# Redesigning a minibinder against a bacterial peptidase A2 domain

The starting design was a 63-residue minibinder that laid two helices against a bacterial Peptidase A2 domain-containing protein.

Target: MKFTLVNGLPFVSIVLHHHQRSLTLDRILVDTGSGGTILPIEPLIAIGIEPSPEDTIHRVRGIGGVEYVFRKQVECLEVGEIYLEQFAIELGQIDYGFSIQGILGVDFLIKSKAIINFAKLEILKNEH

Starting design: QEEKEARLARAMEIFEHFVKQIREEILEDFDDDDDDDLLEEELEEATKSIYKMLKRLFRALLQ

Modelled complex:
Amino acid sequence: MKFTLVNGLPFVSIVLHHHQRSLTLDRILVDTGSGGTILPIEPLIAIGIEPSPEDTIHRVRGIGGVEYVFRKQVECLEVGEIYLEQFAIELGQIDYGFSIQGILGVDFLIKSKAIINFAKLEILKNEH
Amino acid sequence: QEEKEARLARAMEIFEHFVKQIREEILEDFDDDDDDDLLEEELEEATKSIYKMLKRLFRALLQ
């Protein structure tokens, strides 16, 4: 898929699938400096994702400082033609200060075998 | 009324669980020689952050 540069940074839209529902999130920063994929809590209520007493919470350091996140597994995370099933995301109330809604981290990029082509502004799955 | 009380009880359970986990993590990171005032400030900040996170969620769910 094509990605957009905003202030020189790569942004994509993603689609989450869970319990036969889907949610599209725009303004997701592609961040090779983040080990985790970190998404906002409130929109994910719409696909049935909410905290439970069985969840674990931990601290993460993001672009906007220290934040607290809990992990959930979604049935599918899609970025253009690339998708991963049963993918773990981290959820928090995170203020990144640049209208960034969330972060697509190295966990997705490595597991999906993604190729980021800055010359063509594309993110693709490596078929090899 | 009863449904709202059950939702509030669940929200409190989650809040207490998350706060307990984070307080344990913070305490594990602090050295015996660390300033007690800095520790207390960090614990308070963590509690407020978790409260803000869950308050927005449960307000949305209660509507």

Helix 1 followed the target's loop from Pro51 to Ile57, and acidic binder side chains paired with target Arg59. Helix 2 covered the target's Ile41, Ile45, Tyr68 and Phe70. All structures and binding outcomes here were computed, not measured.

## Trial 1

The modeled complex suggested that serine in place of the binder's Ala46 tightened binding relative to the start. Both side chains rested against target Tyr68 from helix 2, so that contact did not explain the gain. Elsewhere, binder Arg7 gained a salt bridge to target Glu50, while binder His17 lost its hydrogen bonds to the target backbone. Serine was kept.

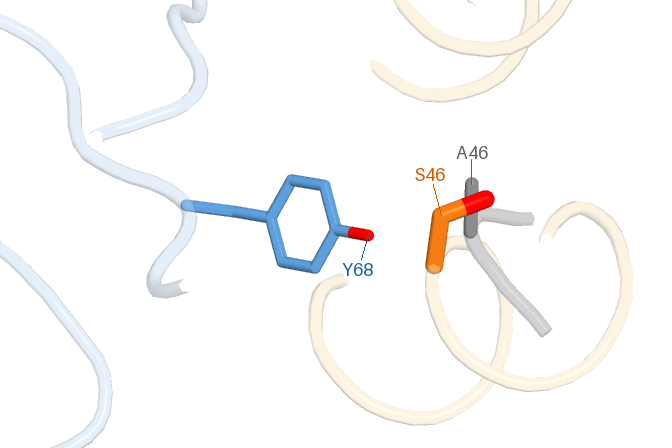
Serine (orange) in place of binder Ala46 (gray), beside target Tyr68 (blue). Throughout, dashed lines are the polar contacts of just the one model drawn; the text goes by what most predictions agree on, which may be fewer bonds.

## Trial 2

With methionine in place of the binder's Ile14, threonine of Ile22, valine of Met53 and glycine of Arg56, predicted binding was worse than for the best design so far. The variant could not be placed reliably. Smaller side chains may have thinned the nonpolar cover over target Ile57 and Tyr68, and glycine may have destabilized helix 2.

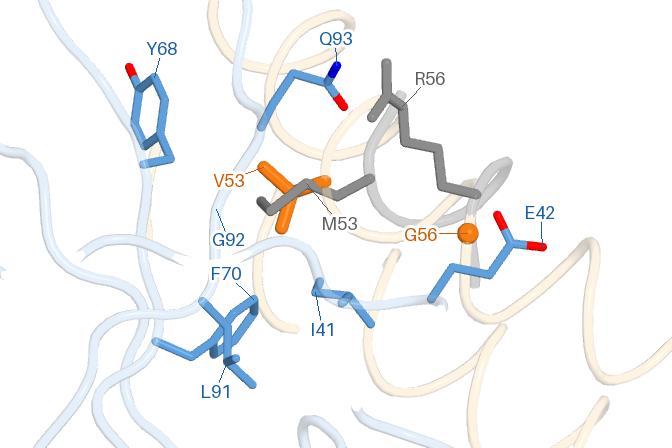
Valine and glycine in place of binder Met53 and Arg56, with target Glu42, Tyr68 and Gln93.

## Trial 3

Lysine in place of binder Arg7 gave poorer predicted binding. Arginine had reached from helix 1 to target Glu50, and the variant's position was uncertain. Lysine can form the same salt bridge, so the contacts left the loss unexplained.

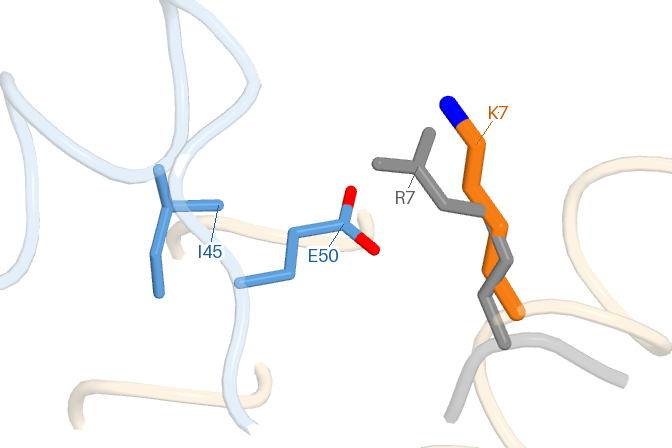
Lysine in place of binder Arg7, with target Ile45 and Glu50.

## Trial 4

With methionine in place of binder Leu57, computed affinity stood below that of the best design so far. Leucine, on helix 2, had nestled among target Ile41, Ile45 and Pro51. No dependable arrangement emerged, but a flexible, unbranched chain perhaps fitted this nonpolar patch less well.

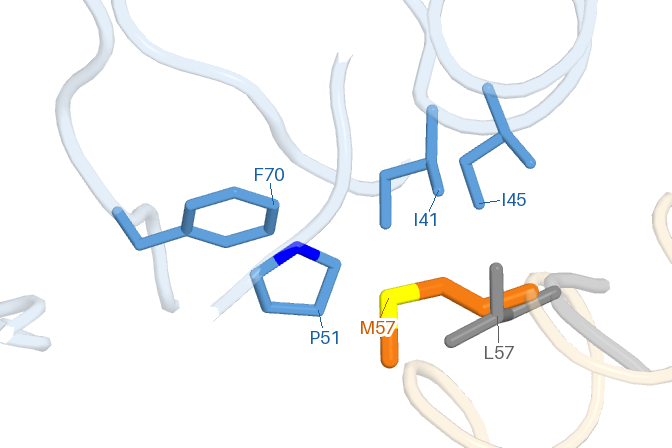
Methionine in place of binder Leu57, with target Ile41, Ile45 and Pro51.

## Trial 5

In silico, tyrosine in place of the binder's Ala11, tryptophan of Phe18, glycine of Asp34 and alanine of Arg56 looked like an upgrade. On helix 1, where alanine had made no lasting contact, tyrosine hydrogen-bonded to target Glu50 and leaned on Pro51 beside it. Tryptophan retained contact with target Ile57 and Phe70 and added a hydrogen bond to the backbone of target Asp55, which a phenylalanine ring cannot donate.

Glycine, in the binder's loop, stayed clear of the target, and alanine gave up arginine's salt bridge to target Glu42. The aromatic residues plausibly drove the gain, though neither was introduced alone. All four changes were carried forward.

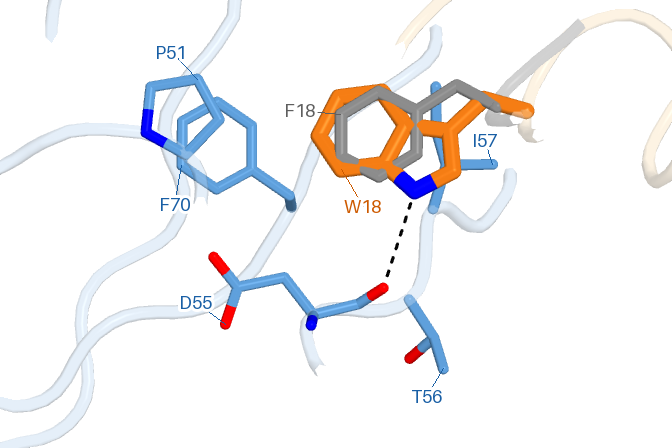
Tryptophan in place of binder Phe18, with target Asp55, Ile57 and Phe70.

## Trial 6

With isoleucine in place of its Met53, the binder was expected to bind more strongly. This helix 2 position kept target Ile41 and Tyr68 and traded target Ile57, Gly92 and Gln93 for Phe70. Binder Ser46 also gained a hydrogen bond to target Tyr68. The compact, branched side chain may have seated the helix better, and it was retained.

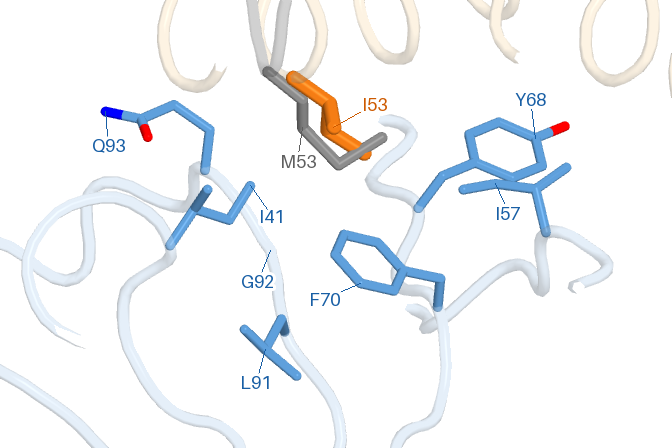
Isoleucine in place of binder Met53, with target Ile41, Tyr68 and Phe70.

## Trial 7

The model suggested that isoleucine in place of the binder's Lys52, serine of Ala56, valine of Leu57 and tyrosine of Ala60 greatly loosened binding. Isoleucine forfeited lysine's salt bridge to target Glu67 and hydrogen bond to the backbone of target Gln93. Serine only grazed target Ile41, valine no longer reached it, and tyrosine exchanged target Glu42 for target Ala46. These losses along helix 2 probably added up.

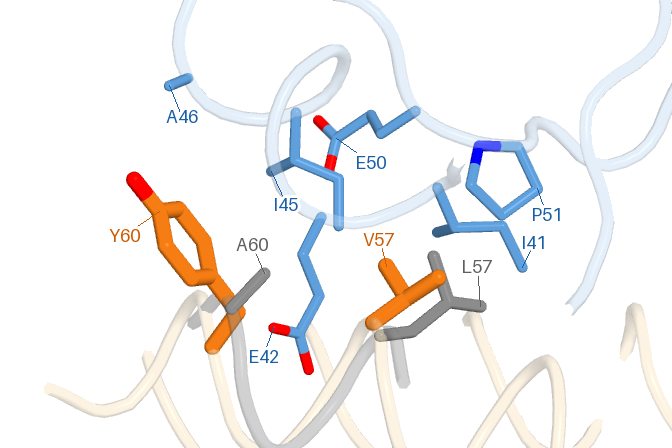
Valine and tyrosine in place of binder Leu57 and Ala60, with target Ile41, Ile45 and Ala46.

## Trial 8

Predicted binding with phenylalanine in place of binder Leu54 was worse than for the best design so far. Neither side chain consistently touched the target, but binder Ile50 lost contact with target Ile57. The larger ring may have disturbed how the binder's helices fitted together.

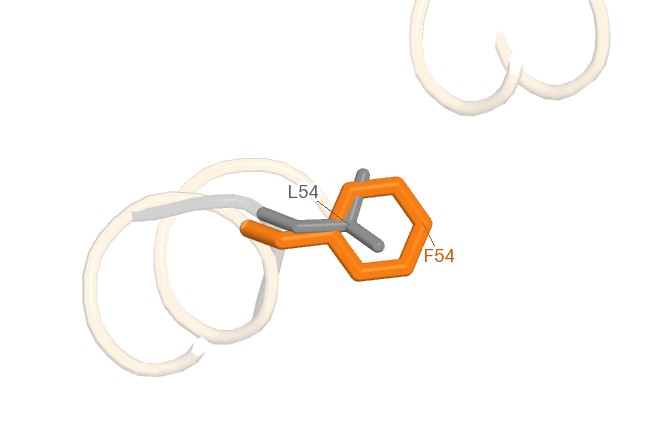
Phenylalanine in place of binder Leu54.

## Trial 9

Tryptophan in place of the binder's Tyr11, methionine of Ile14, lysine of Gln21 and arginine of Leu57 gave much poorer predicted binding. No trustworthy complex resulted. The changes removed the groups that had hydrogen-bonded to target Glu50 and the backbone of target Ile57, and aimed a charge at the nonpolar patch around target Ile45. Any of these could have contributed.

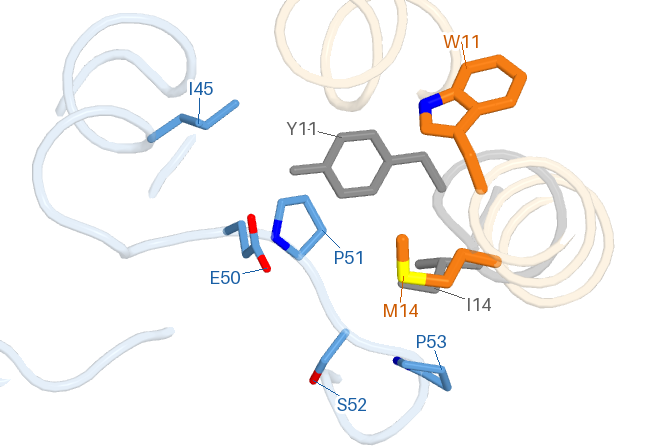
Tryptophan and methionine in place of binder Tyr11 and Ile14, with target Glu50, Pro51 and Pro53.

## Trial 10

With asparagine in place of the binder's Ile14, tryptophan of Ser46, and arginine of both Lys52 and Ala56, computed affinity stood far below that of the best design so far. The binder's placement was unresolved. Polar asparagine probably suited target Pro51 and Pro53 poorly, and bulky replacements may have crowded target Tyr68 and Ile41, where small residues had sat.

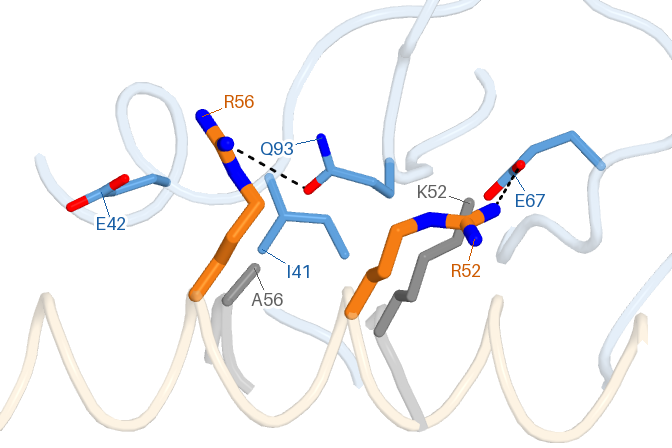
Arginine in place of binder Lys52 and Ala56, with target Ile41, Glu67 and Gln93.

## Trial 11

In silico, serine in place of the binder's Tyr11, leucine of Trp18, isoleucine of Ser49 and valine of Ala56 looked like a severe downgrade. Both aromatic rings along the target loop were gone, as was the hydroxyl that had hydrogen-bonded to target Glu67 and the neighboring backbone. With no reliable structure, their separate effects remained unknown.

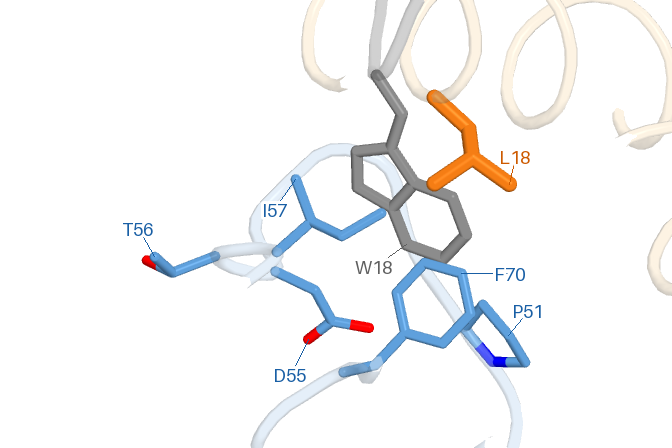
Leucine in place of binder Trp18, with target Asp55, Ile57 and Phe70.

## Trial 12

With glutamine in place of its Lys55, the binder was expected to bind about as strongly. Neither residue engaged the target from this helix 2 position, so its charge apparently mattered little. Lysine stayed.

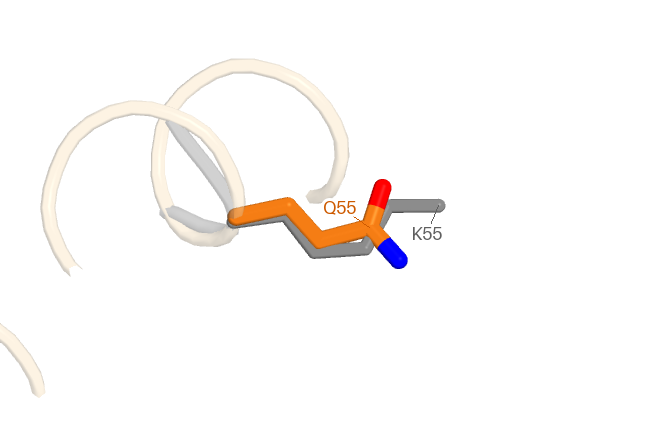
Glutamine in place of binder Lys55.

## Trial 13

Modeling suggested that valine in place of binder Trp18 loosened binding sharply. Tryptophan had spanned target Pro51, Thr56, Ile57 and Phe70 while hydrogen-bonding to the backbone of target Asp55. Valine offered neither that reach nor a side-chain donor, and the variant found no convincing seat. This lone change pointed to tryptophan as an anchor.

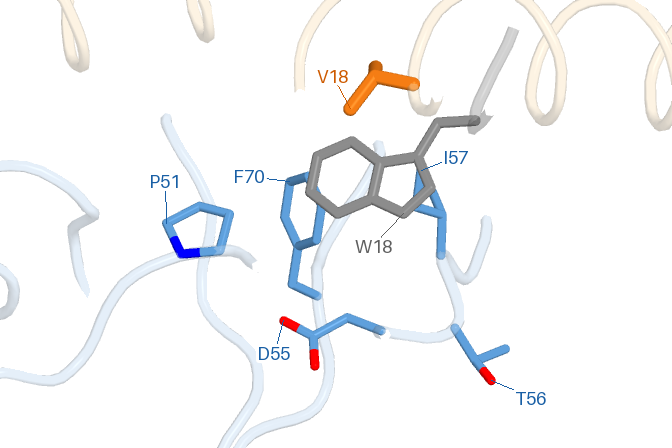
Valine in place of binder Trp18, with target Pro51, Asp55, Ile57 and Phe70.

## Trial 14

Predicted binding with lysine in place of binder Asp31 was on par with the best design so far. This position, late in helix 1, made no lasting target contact with either charge. The change was not kept.

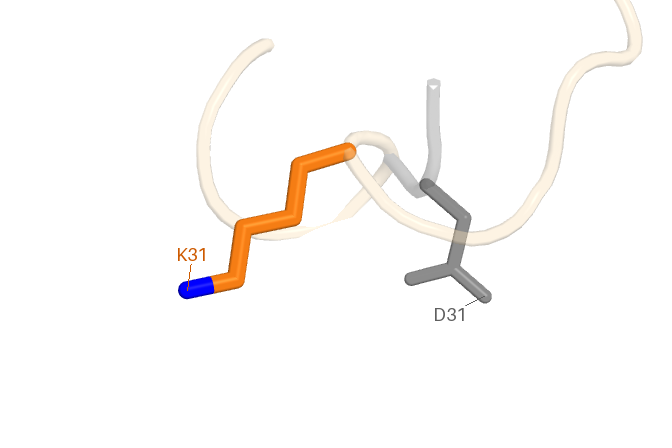
Lysine in place of binder Asp31.

## Trial 15

Histidine in place of the binder's Tyr11, arginine of Ile53, glutamate of Leu57 and isoleucine of Arg59 gave far poorer predicted binding. The new contacts could not be established. Burying charges against target Ile41, Ile45 and Phe70 was probably costly, and isoleucine could not maintain arginine's salt bridge to target Glu42.

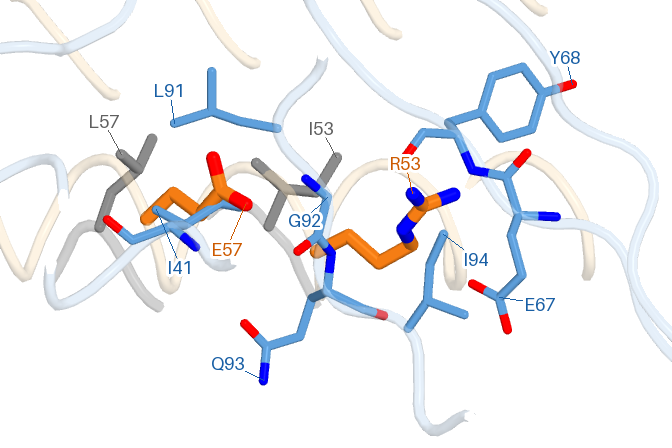
Arginine and glutamate in place of binder Ile53 and Leu57, overlaid on the earlier design's pose, with target Ile41 and Tyr68.

## Trial 16

With tyrosine in place of binder Met12, computed affinity stood about level with that of the best design so far. Neither side chain held a target contact, suggesting that a ring added little on this side of helix 1. Methionine remained.

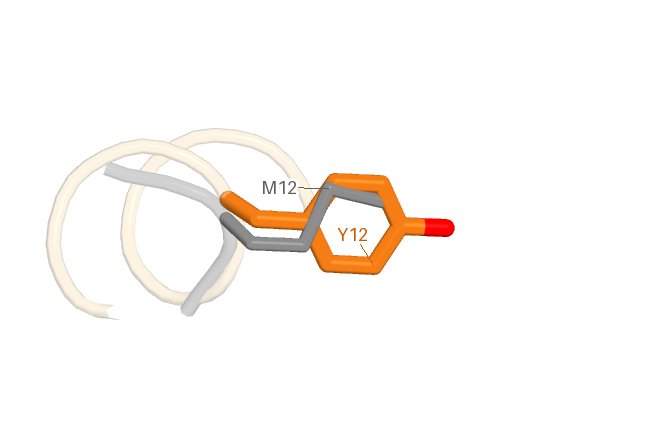
Tyrosine in place of binder Met12.

## Trial 17

In silico, lysine in place of the binder's Arg7, leucine of Glu42, arginine of Lys52 and valine of Leu61 looked like an upgrade. Leucine exchanged a salt bridge with target Arg59 for nonpolar contact with target Val66. Arginine preserved the links to target Glu67 and Gln93, and valine stayed out of the interface. Lysine, unfavorable alone in trial 3, here kept the salt bridge to target Glu50. The leucine contact may have helped, but no change could be credited separately. All four were kept.

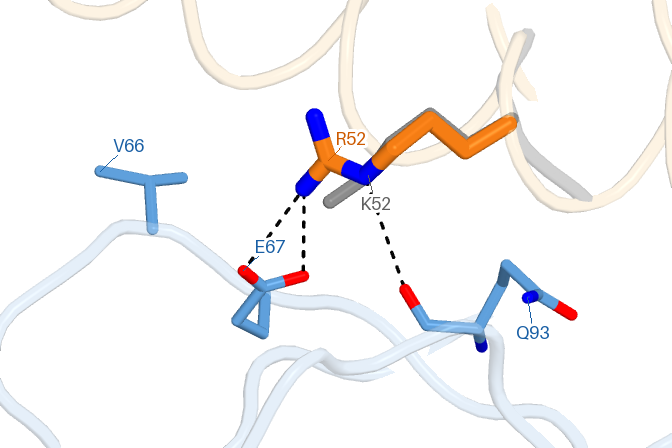
Arginine in place of binder Lys52, with target Val66, Glu67 and Gln93.

## What this target wants from a binder

Trial 17 produced the best design overall, with a confidently modeled interface and far better predicted binding than the start.

Final design: QEEKEAKLARYMEIFEHWVKQIREEILEDFDDDGDDDLLEELLEESTKSIYRILKALFRAVLQ

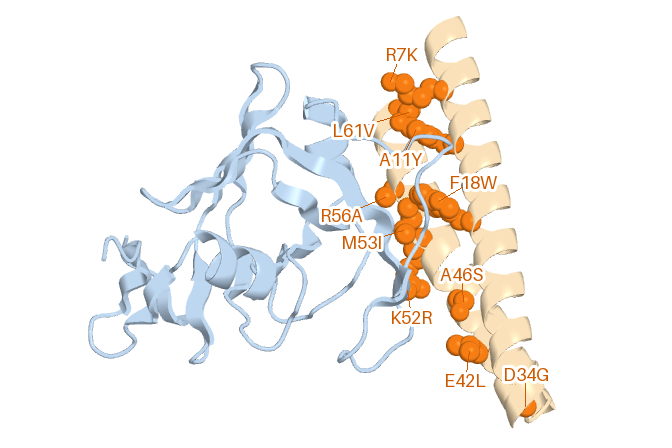
The final complex, with the target pale blue, the binder pale orange and side chains that differ from the start as orange spheres.

On binder helix 1, the predictions favored tryptophan at 18 most clearly, combining a broad ring with a hydrogen bond to the target backbone. Tyrosine at 11, isoleucine at 14 and 22, and glutamine at 21 completed that face, although their evidence came from combined changes.

On helix 2, they favored isoleucine at 53 and leucine at 57 against the nonpolar surface around target Ile41, hydrogen-bonding serines at 46 and 49, and alanine at 56 and 60. Binder Leu42 met target Val66, while positive side chains at 7, 52 and 59 paired with target Glu50, Glu67 and Glu42, respectively.

The predictions argued against shrinking binder position 18, enlarging 54, replacing leucine at 57, or bringing charge into the nonpolar center. The changes tried at 12, 31 and 55, outside the interface, made little difference.